Nanobody design against a DUF192 domain-containing protein

Target, a bacterial DUF192 domain-containing protein: MRMARAVHLKTGEVFADQVGVATTFYQRTRGLLGRSAVKNGEGLYIPRCKSIHTFFMRFPIDILFLDKDHGVTRMIPCLVPFRIAVGPWPTCSVLELQCGTLGEGRFDMGDTISFLP

Starting nanobody, numbered sequentially along the chain: QVQLVESGGGSVQAGGSLRLSCAASGKTSSIYAYGWFRQAPGKEREGVAALIVSSGSTYYADSVKGRFTVSLDNAKNTVYLQMNSLKPEDTALYYCAAVTLEEVLNREHVGFVYWGQGTQVTVSA

This is the structural model for those sequences.
Amino acid sequence: MRMARAVHLKTGEVFADQVGVATTFYQRTRGLLGRSAVKNGEGLYIPRCKSIHTFFMRFPIDILFLDKDHGVTRMIPCLVPFRIAVGPWPTCSVLELQCGTLGEGRFDMGDTISFLP
Amino acid sequence: QVQLVESGGGSVQAGGSLRLSCAASGKTSSIYAYGWFRQAPGKEREGVAALIVSSGSTYYADSVKGRFTVSLDNAKNTVYLQMNSLKPEDTALYYCAAVTLEEVLNREHVGFVYWGQGTQVTVSA
Repeated sequence: MRMARAVHLKTGEVFADQVGVATTFYQRTRGLLGRSAVKNGEGLYIPRCKSIHTFFMRFPIDILFLDKDHGVTRMIPCLVPFRIAVGPWPTCSVLELQCGTLGEGRFDMGDTISFLP
Repeated sequence: QVQLVESGGGSVQAGGSLRLSCAASGKTSSIYAYGWFRQAPGKEREGVAALIVSSGSTYYADSVKGRFTVSLDNAKNTVYLQMNSLKPEDTALYYCAAVTLEEVLNREHVGFVYWGQGTQVTVSA
């Protein structure tokens, strides 16, 4: 799986440095399912994705819904298992992160996320 | 509004099979997902299986994967849980659950909203 670093563009902060990029059908449909944990700095970027669910996840996760320019369209901190969430238009991708990564007030709606190799 | 009624529970010996049914009524065309849950005495309720109606995608707890199959007869608004290779640890009250597209779209996130009364499954050694 290709890895990237996620950068909060307006602050320059690398807030996750081990982000998998889910490009195959299997990677996109599996997501973080089957994992026992998501470590600090880990995440999963899912392109061409407008909705997620946490069915049978073993832990909560932070969710960023992103538009085509990777602008934040919705943030869901510590989404518990057995939930469904849909990103508002114009969401077209999702970034899943360790619960707590979003923090209190670290990100604003419309902030841009940059992905670096 | 959605109503869910489970049936098909009963007693069976270990290694046996049962098929649970969940008949949905009311605004069934708006159901986005079904779930099966179970609760054994003295334990927390746990998820068993889930099905997303539009895609047909299915998901299972690790403890039942390969043994249980969830399926939907959309024409009859009935979701099934086929339970094979049953173990005493599968003994529980089994619940059918659902959530509608309206709930999914009108909330930031949502779990299952509609629940049946449950059907008992007892697996003896």

All structures and binding changes here are computational predictions, not measurements.

Design 1. The binder's A33 (CDR1) grazes target F55 and I84, and its A50 (CDR2) rests against F55. How do A33→W and A50→F compare with the start? Result: The pair is predicted to bind far more weakly, with no reliable pose. Two large rings probably overcrowd this spot, though neither can be blamed individually.

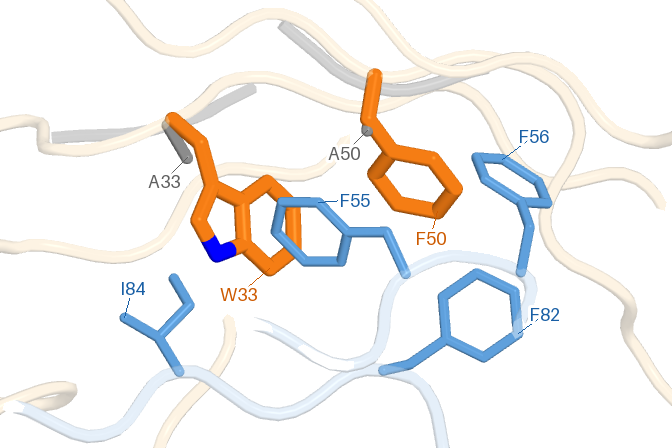
A33→W and A50→F laid onto the earlier pose near target F55, F56, F82 and I84, with old side chains gray, new ones orange and target residues blue. These views use one predicted model apiece and draw its polar contacts as dashes; the discussion ignores those that don't recur across predictions.

Design 2. In CDR3, H109 lies against target I76, L79, R83 and A85, while V110 makes a backbone-to-backbone hydrogen bond with I84. What follows from H109→Q with V110→A? Result: This is a poorer predicted binder than the start. The backbone bond survives, but Q109 reaches only L79 and R83. Losing the ring may cost nonpolar contact, although the smaller A110 could also contribute.

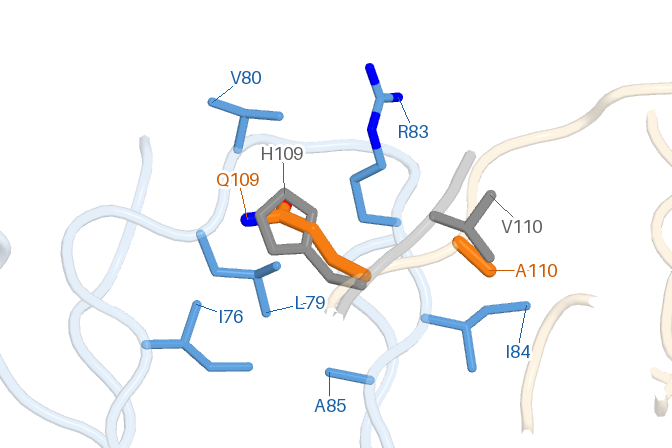
H109→Q and V110→A with target I76, L79, V80, R83, I84 and A85.

Design 3. The binder's G111 (CDR3) only brushes target F82 and R83. What does G111→P do? Result: It is predicted to bind much more weakly than the start, and no dependable pose emerges. Proline adds bulk and restricts the backbone, either of which could disturb the neighboring V110 hydrogen bond.

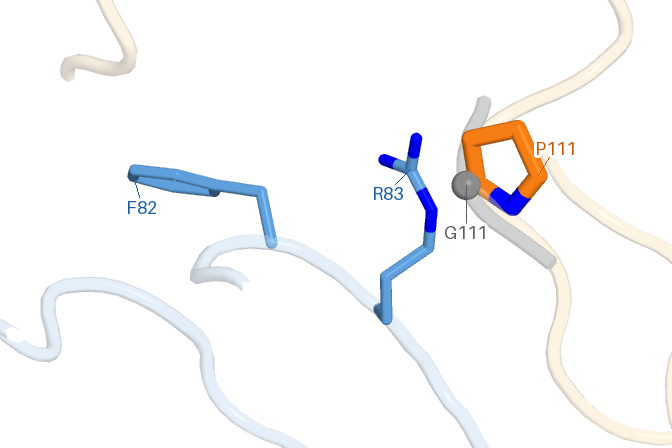
G111→P beside target F82 and R83.

Design 4. In CDR2, I52 sits against target H53 and F55. How does I52→S fare? Result: Predicted binding is weaker than at the start. S52 makes no lasting target contact, and binder K65 now lies near target R30, also positively charged. A small polar group probably cannot replace isoleucine against these rings.

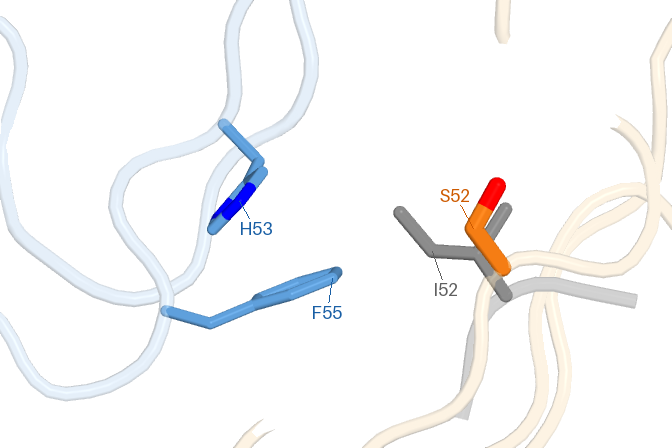
I52→S beside target H53 and F55.

Design 5. Binder G111 still lies at the edge of target F82 and R83. What about G111→M? Result: The design is a far poorer predicted binder than the start and has no trustworthy pose. Even a flexible side chain seems hard to accommodate here.

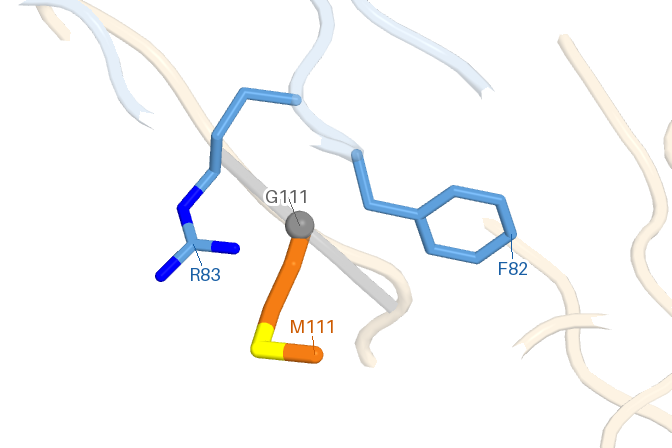
G111→M beside target F82 and R83.

Design 6. In CDR3, E108 contacts target R74 and I76, and H109 contacts I76, L79, R83 and A85. What is the effect of E108→P with H109→W? Result: This design is predicted to bind more tightly and becomes the best design so far, so both changes carry forward. P108 touches only R74, while W109 keeps the histidine's partners. The broader ring may cover this largely nonpolar patch better, and proline may steady the loop, but their contributions cannot be separated.

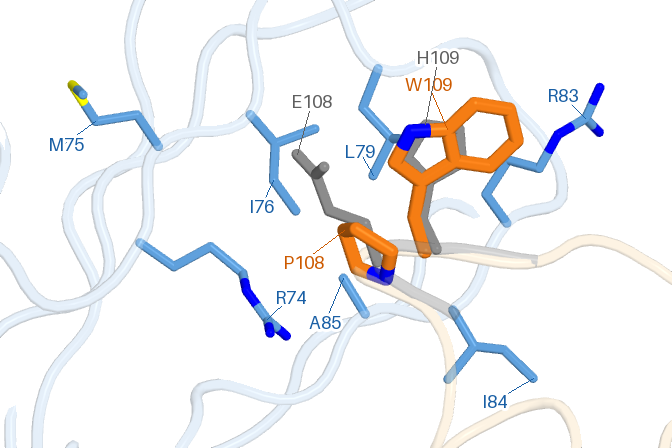
E108→P and H109→W with target R74, M75, I76, L79, R83, I84 and A85.

Design 7. The binder's V99 (CDR3) makes slight contact with target I84. How does V99→I compare with the best design so far? Result: It is predicted to bind more weakly than design 6. I99 now presses on both F55 and I84, so the contacts alone do not explain the loss.

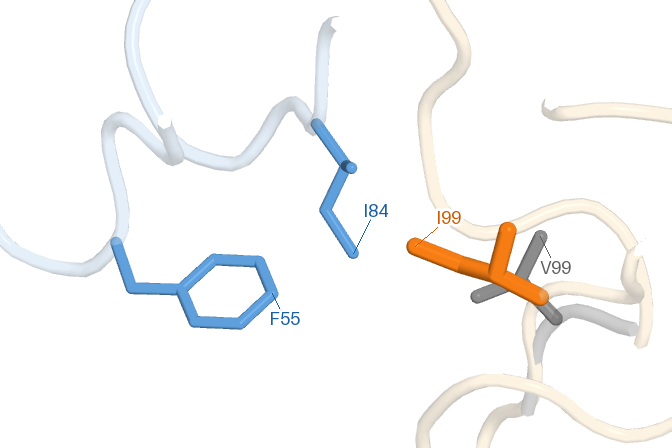
V99→I beside target F55 and I84.

Design 8. Binder G111 skims target F82 and R83 in the best design so far. What happens with G111→T? Result: It is a poorer predicted binder than design 6. T111 hydrogen-bonds to the F82 backbone and leans on R83, but these gains apparently fail to offset giving up glycine's small size or flexibility.

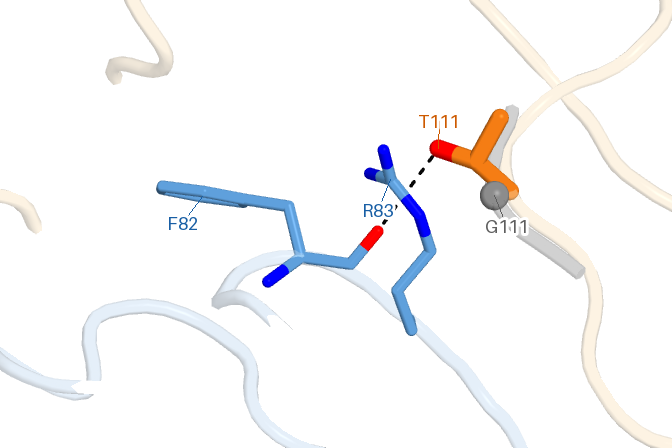
G111→T beside target F82 and R83.

Design 9. Binder I52 now rests on target F55, and binder P108 on R74. Where do I52→T and P108→A lead? Result: The pair is predicted to bind more weakly than design 6. A108 still meets R74, but T52 hardly reaches F55. Reduced nonpolar cover at 52 would agree with design 4, though losing proline may also matter.

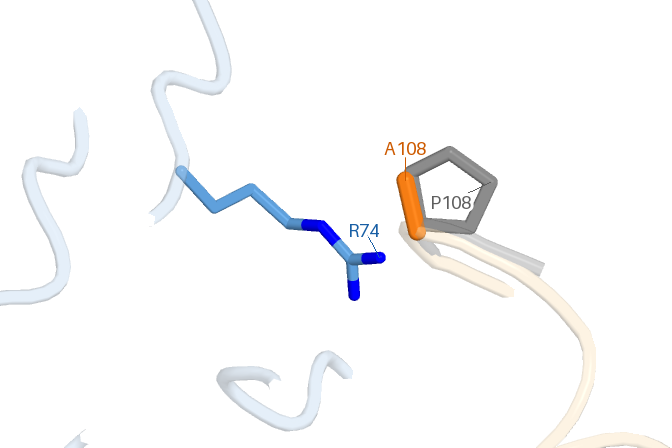
P108→A beside target R74.

Design 10. The binder's Y32 (CDR1) lies against target I84, and its P108 against R74. How do Y32→Q and P108→F fare together? Result: Predicted binding is far weaker than for design 6, and the model finds no convincing pose. Removing the ring from I84, adding bulk near R74, or both could be responsible.

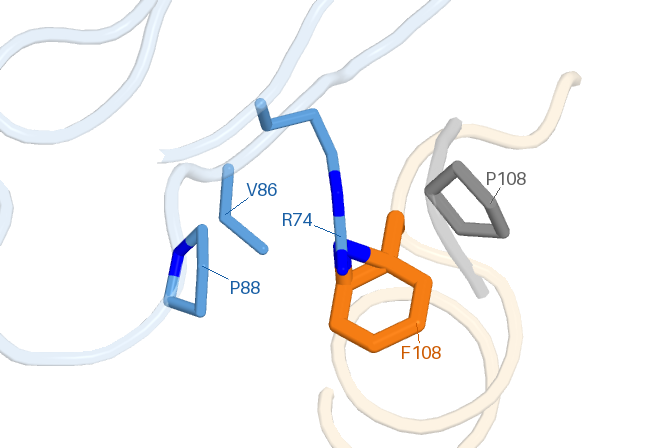
P108→F with target R74, V86 and P88.

Design 11. In CDR3, R107 grazes target R74, and F112 sits against target F55. What comes of R107→L with F112→I? Result: This is a much poorer predicted binder than design 6, without a reliable pose. Loss of the aromatic pairing with F55 is a plausible cause, but neither change is tested alone.

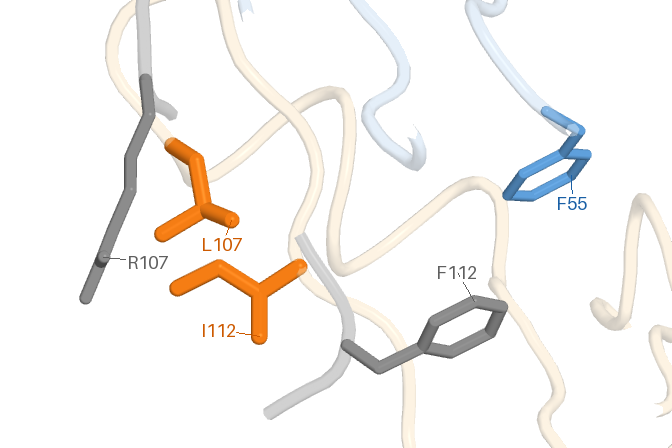
F112→I and R107→L, with target F55 drawn.

Design 12. Binder A50 touches target F55. What does A50→V do? Result: It is predicted to bind more tightly than design 6, and V50 joins P108 and W109 in the new best design so far. Valine contacts F56 as well as F55, probably filling a small nonpolar space that the phenylalanine of design 1 may have overfilled.

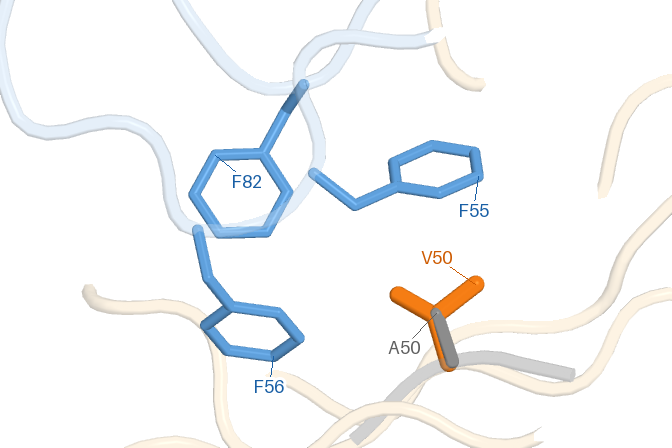
A50→V with target F55, F56 and F82.

Design 13. Binder G111 remains in light contact with target F82 and R83. How does G111→R compare with the best design so far? Result: It is predicted to bind far more weakly than design 12. R111 lies against R83, bringing positive charges together. Repulsion probably adds to a more general cost of replacing glycine, since the uncharged replacements also lose ground.

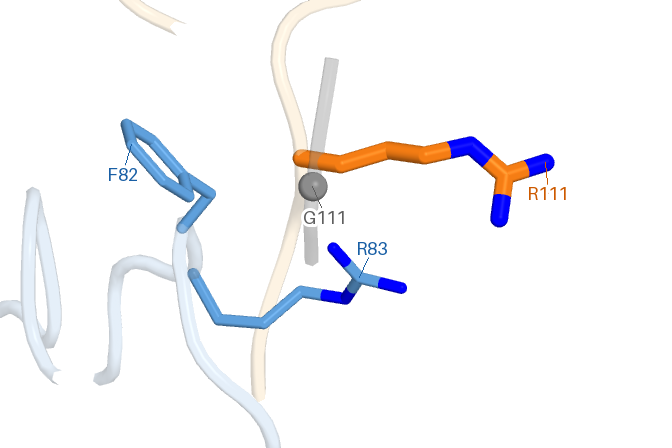
G111→R beside target F82 and R83.

Design 14. The binder's P108 contacts target R74. What follows from P108→Y? Result: The change gives a poorer predicted binder than design 12. Y108 spreads across R74, M75 and I76 and hydrogen-bonds to the M75 backbone. Binder L105 gains contact with target V86, but W109 loses target A85. The large ring, or the loss of proline's rigidity, may shift the loop and unseat the tryptophan somewhat.

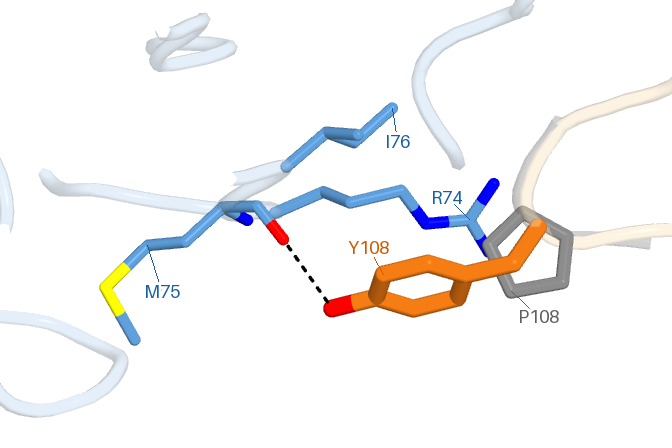
P108→Y with target R74, M75 and I76.

Design 15. Binder Y32 rests on target I84, and binder R107 brushes R74. What is the effect of Y32→F with R107→H? Result: Predicted binding is about the same as for design 12, and neither change is kept. F32 still covers I84, and H107 remains marginal to R74. This suggests that the tyrosine hydroxyl and the arginine contribute little.

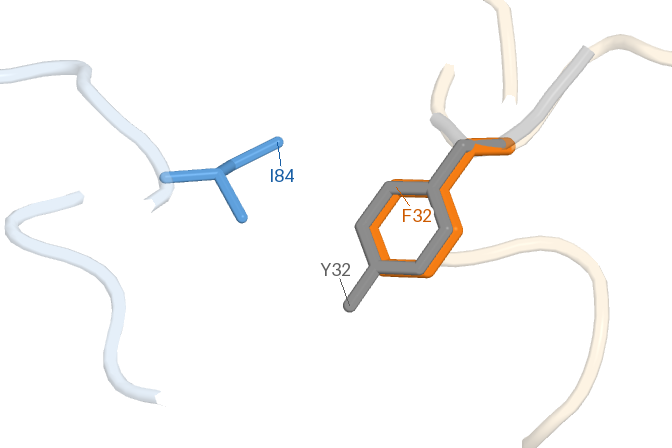
Y32→F beside target I84.

The best design overall is design 12, carrying A50→V, E108→P and H109→W. It is predicted to bind far more tightly than the start, with moderate confidence in the modelled interface.

Final sequence: QVQLVESGGGSVQAGGSLRLSCAASGKTSSIYAYGWFRQAPGKEREGVAVLIVSSGSTYYADSVKGRFTVSLDNAKNTVYLQMNSLKPEDTALYYCAAVTLEEVLNRPWVGFVYWGQGTQVTVSA

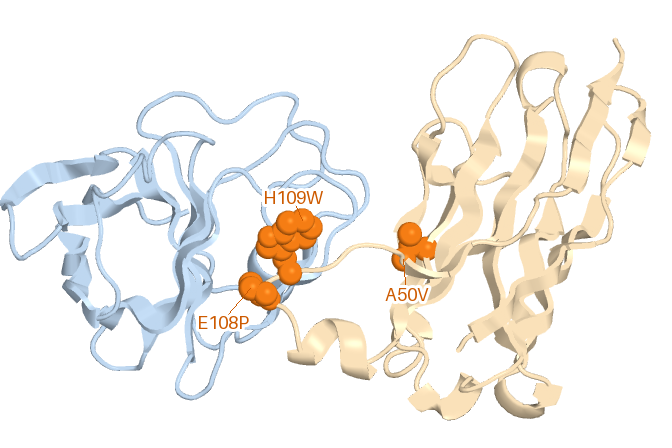
The final complex, with the target pale blue, the binder pale orange and side chains that differ from the start as orange spheres.

The predictions favor closely fitted nonpolar side chains around target F55 and F56: a compact valine at binder position 50, isoleucine at 52 and phenylalanine at 112, with A61 alongside. Binder Y59 lies against target H53 and F56 and hydrogen-bonds to H53, D62 forms a salt bridge with target R58, and F37 meets target F82. Of these, 37, 59, 61 and 62 are never varied, so their needs are read from the structure alone.

Target I84 is met by the V110 backbone, V104 and an aromatic ring at binder position 32, where tyrosine or phenylalanine appears to serve. The patch of target I76, L79, R83 and A85 is best served by tryptophan at 109, paired with proline at 108 against target R74.

The predictions disfavor every tested replacement of binder G111, including a positive charge beside target R83. They also argue against small polar residues at 52, large rings at 108 or at 33 and 50 together, and isoleucine at 99. On this surface, added contacts do not by themselves bring tighter predicted binding.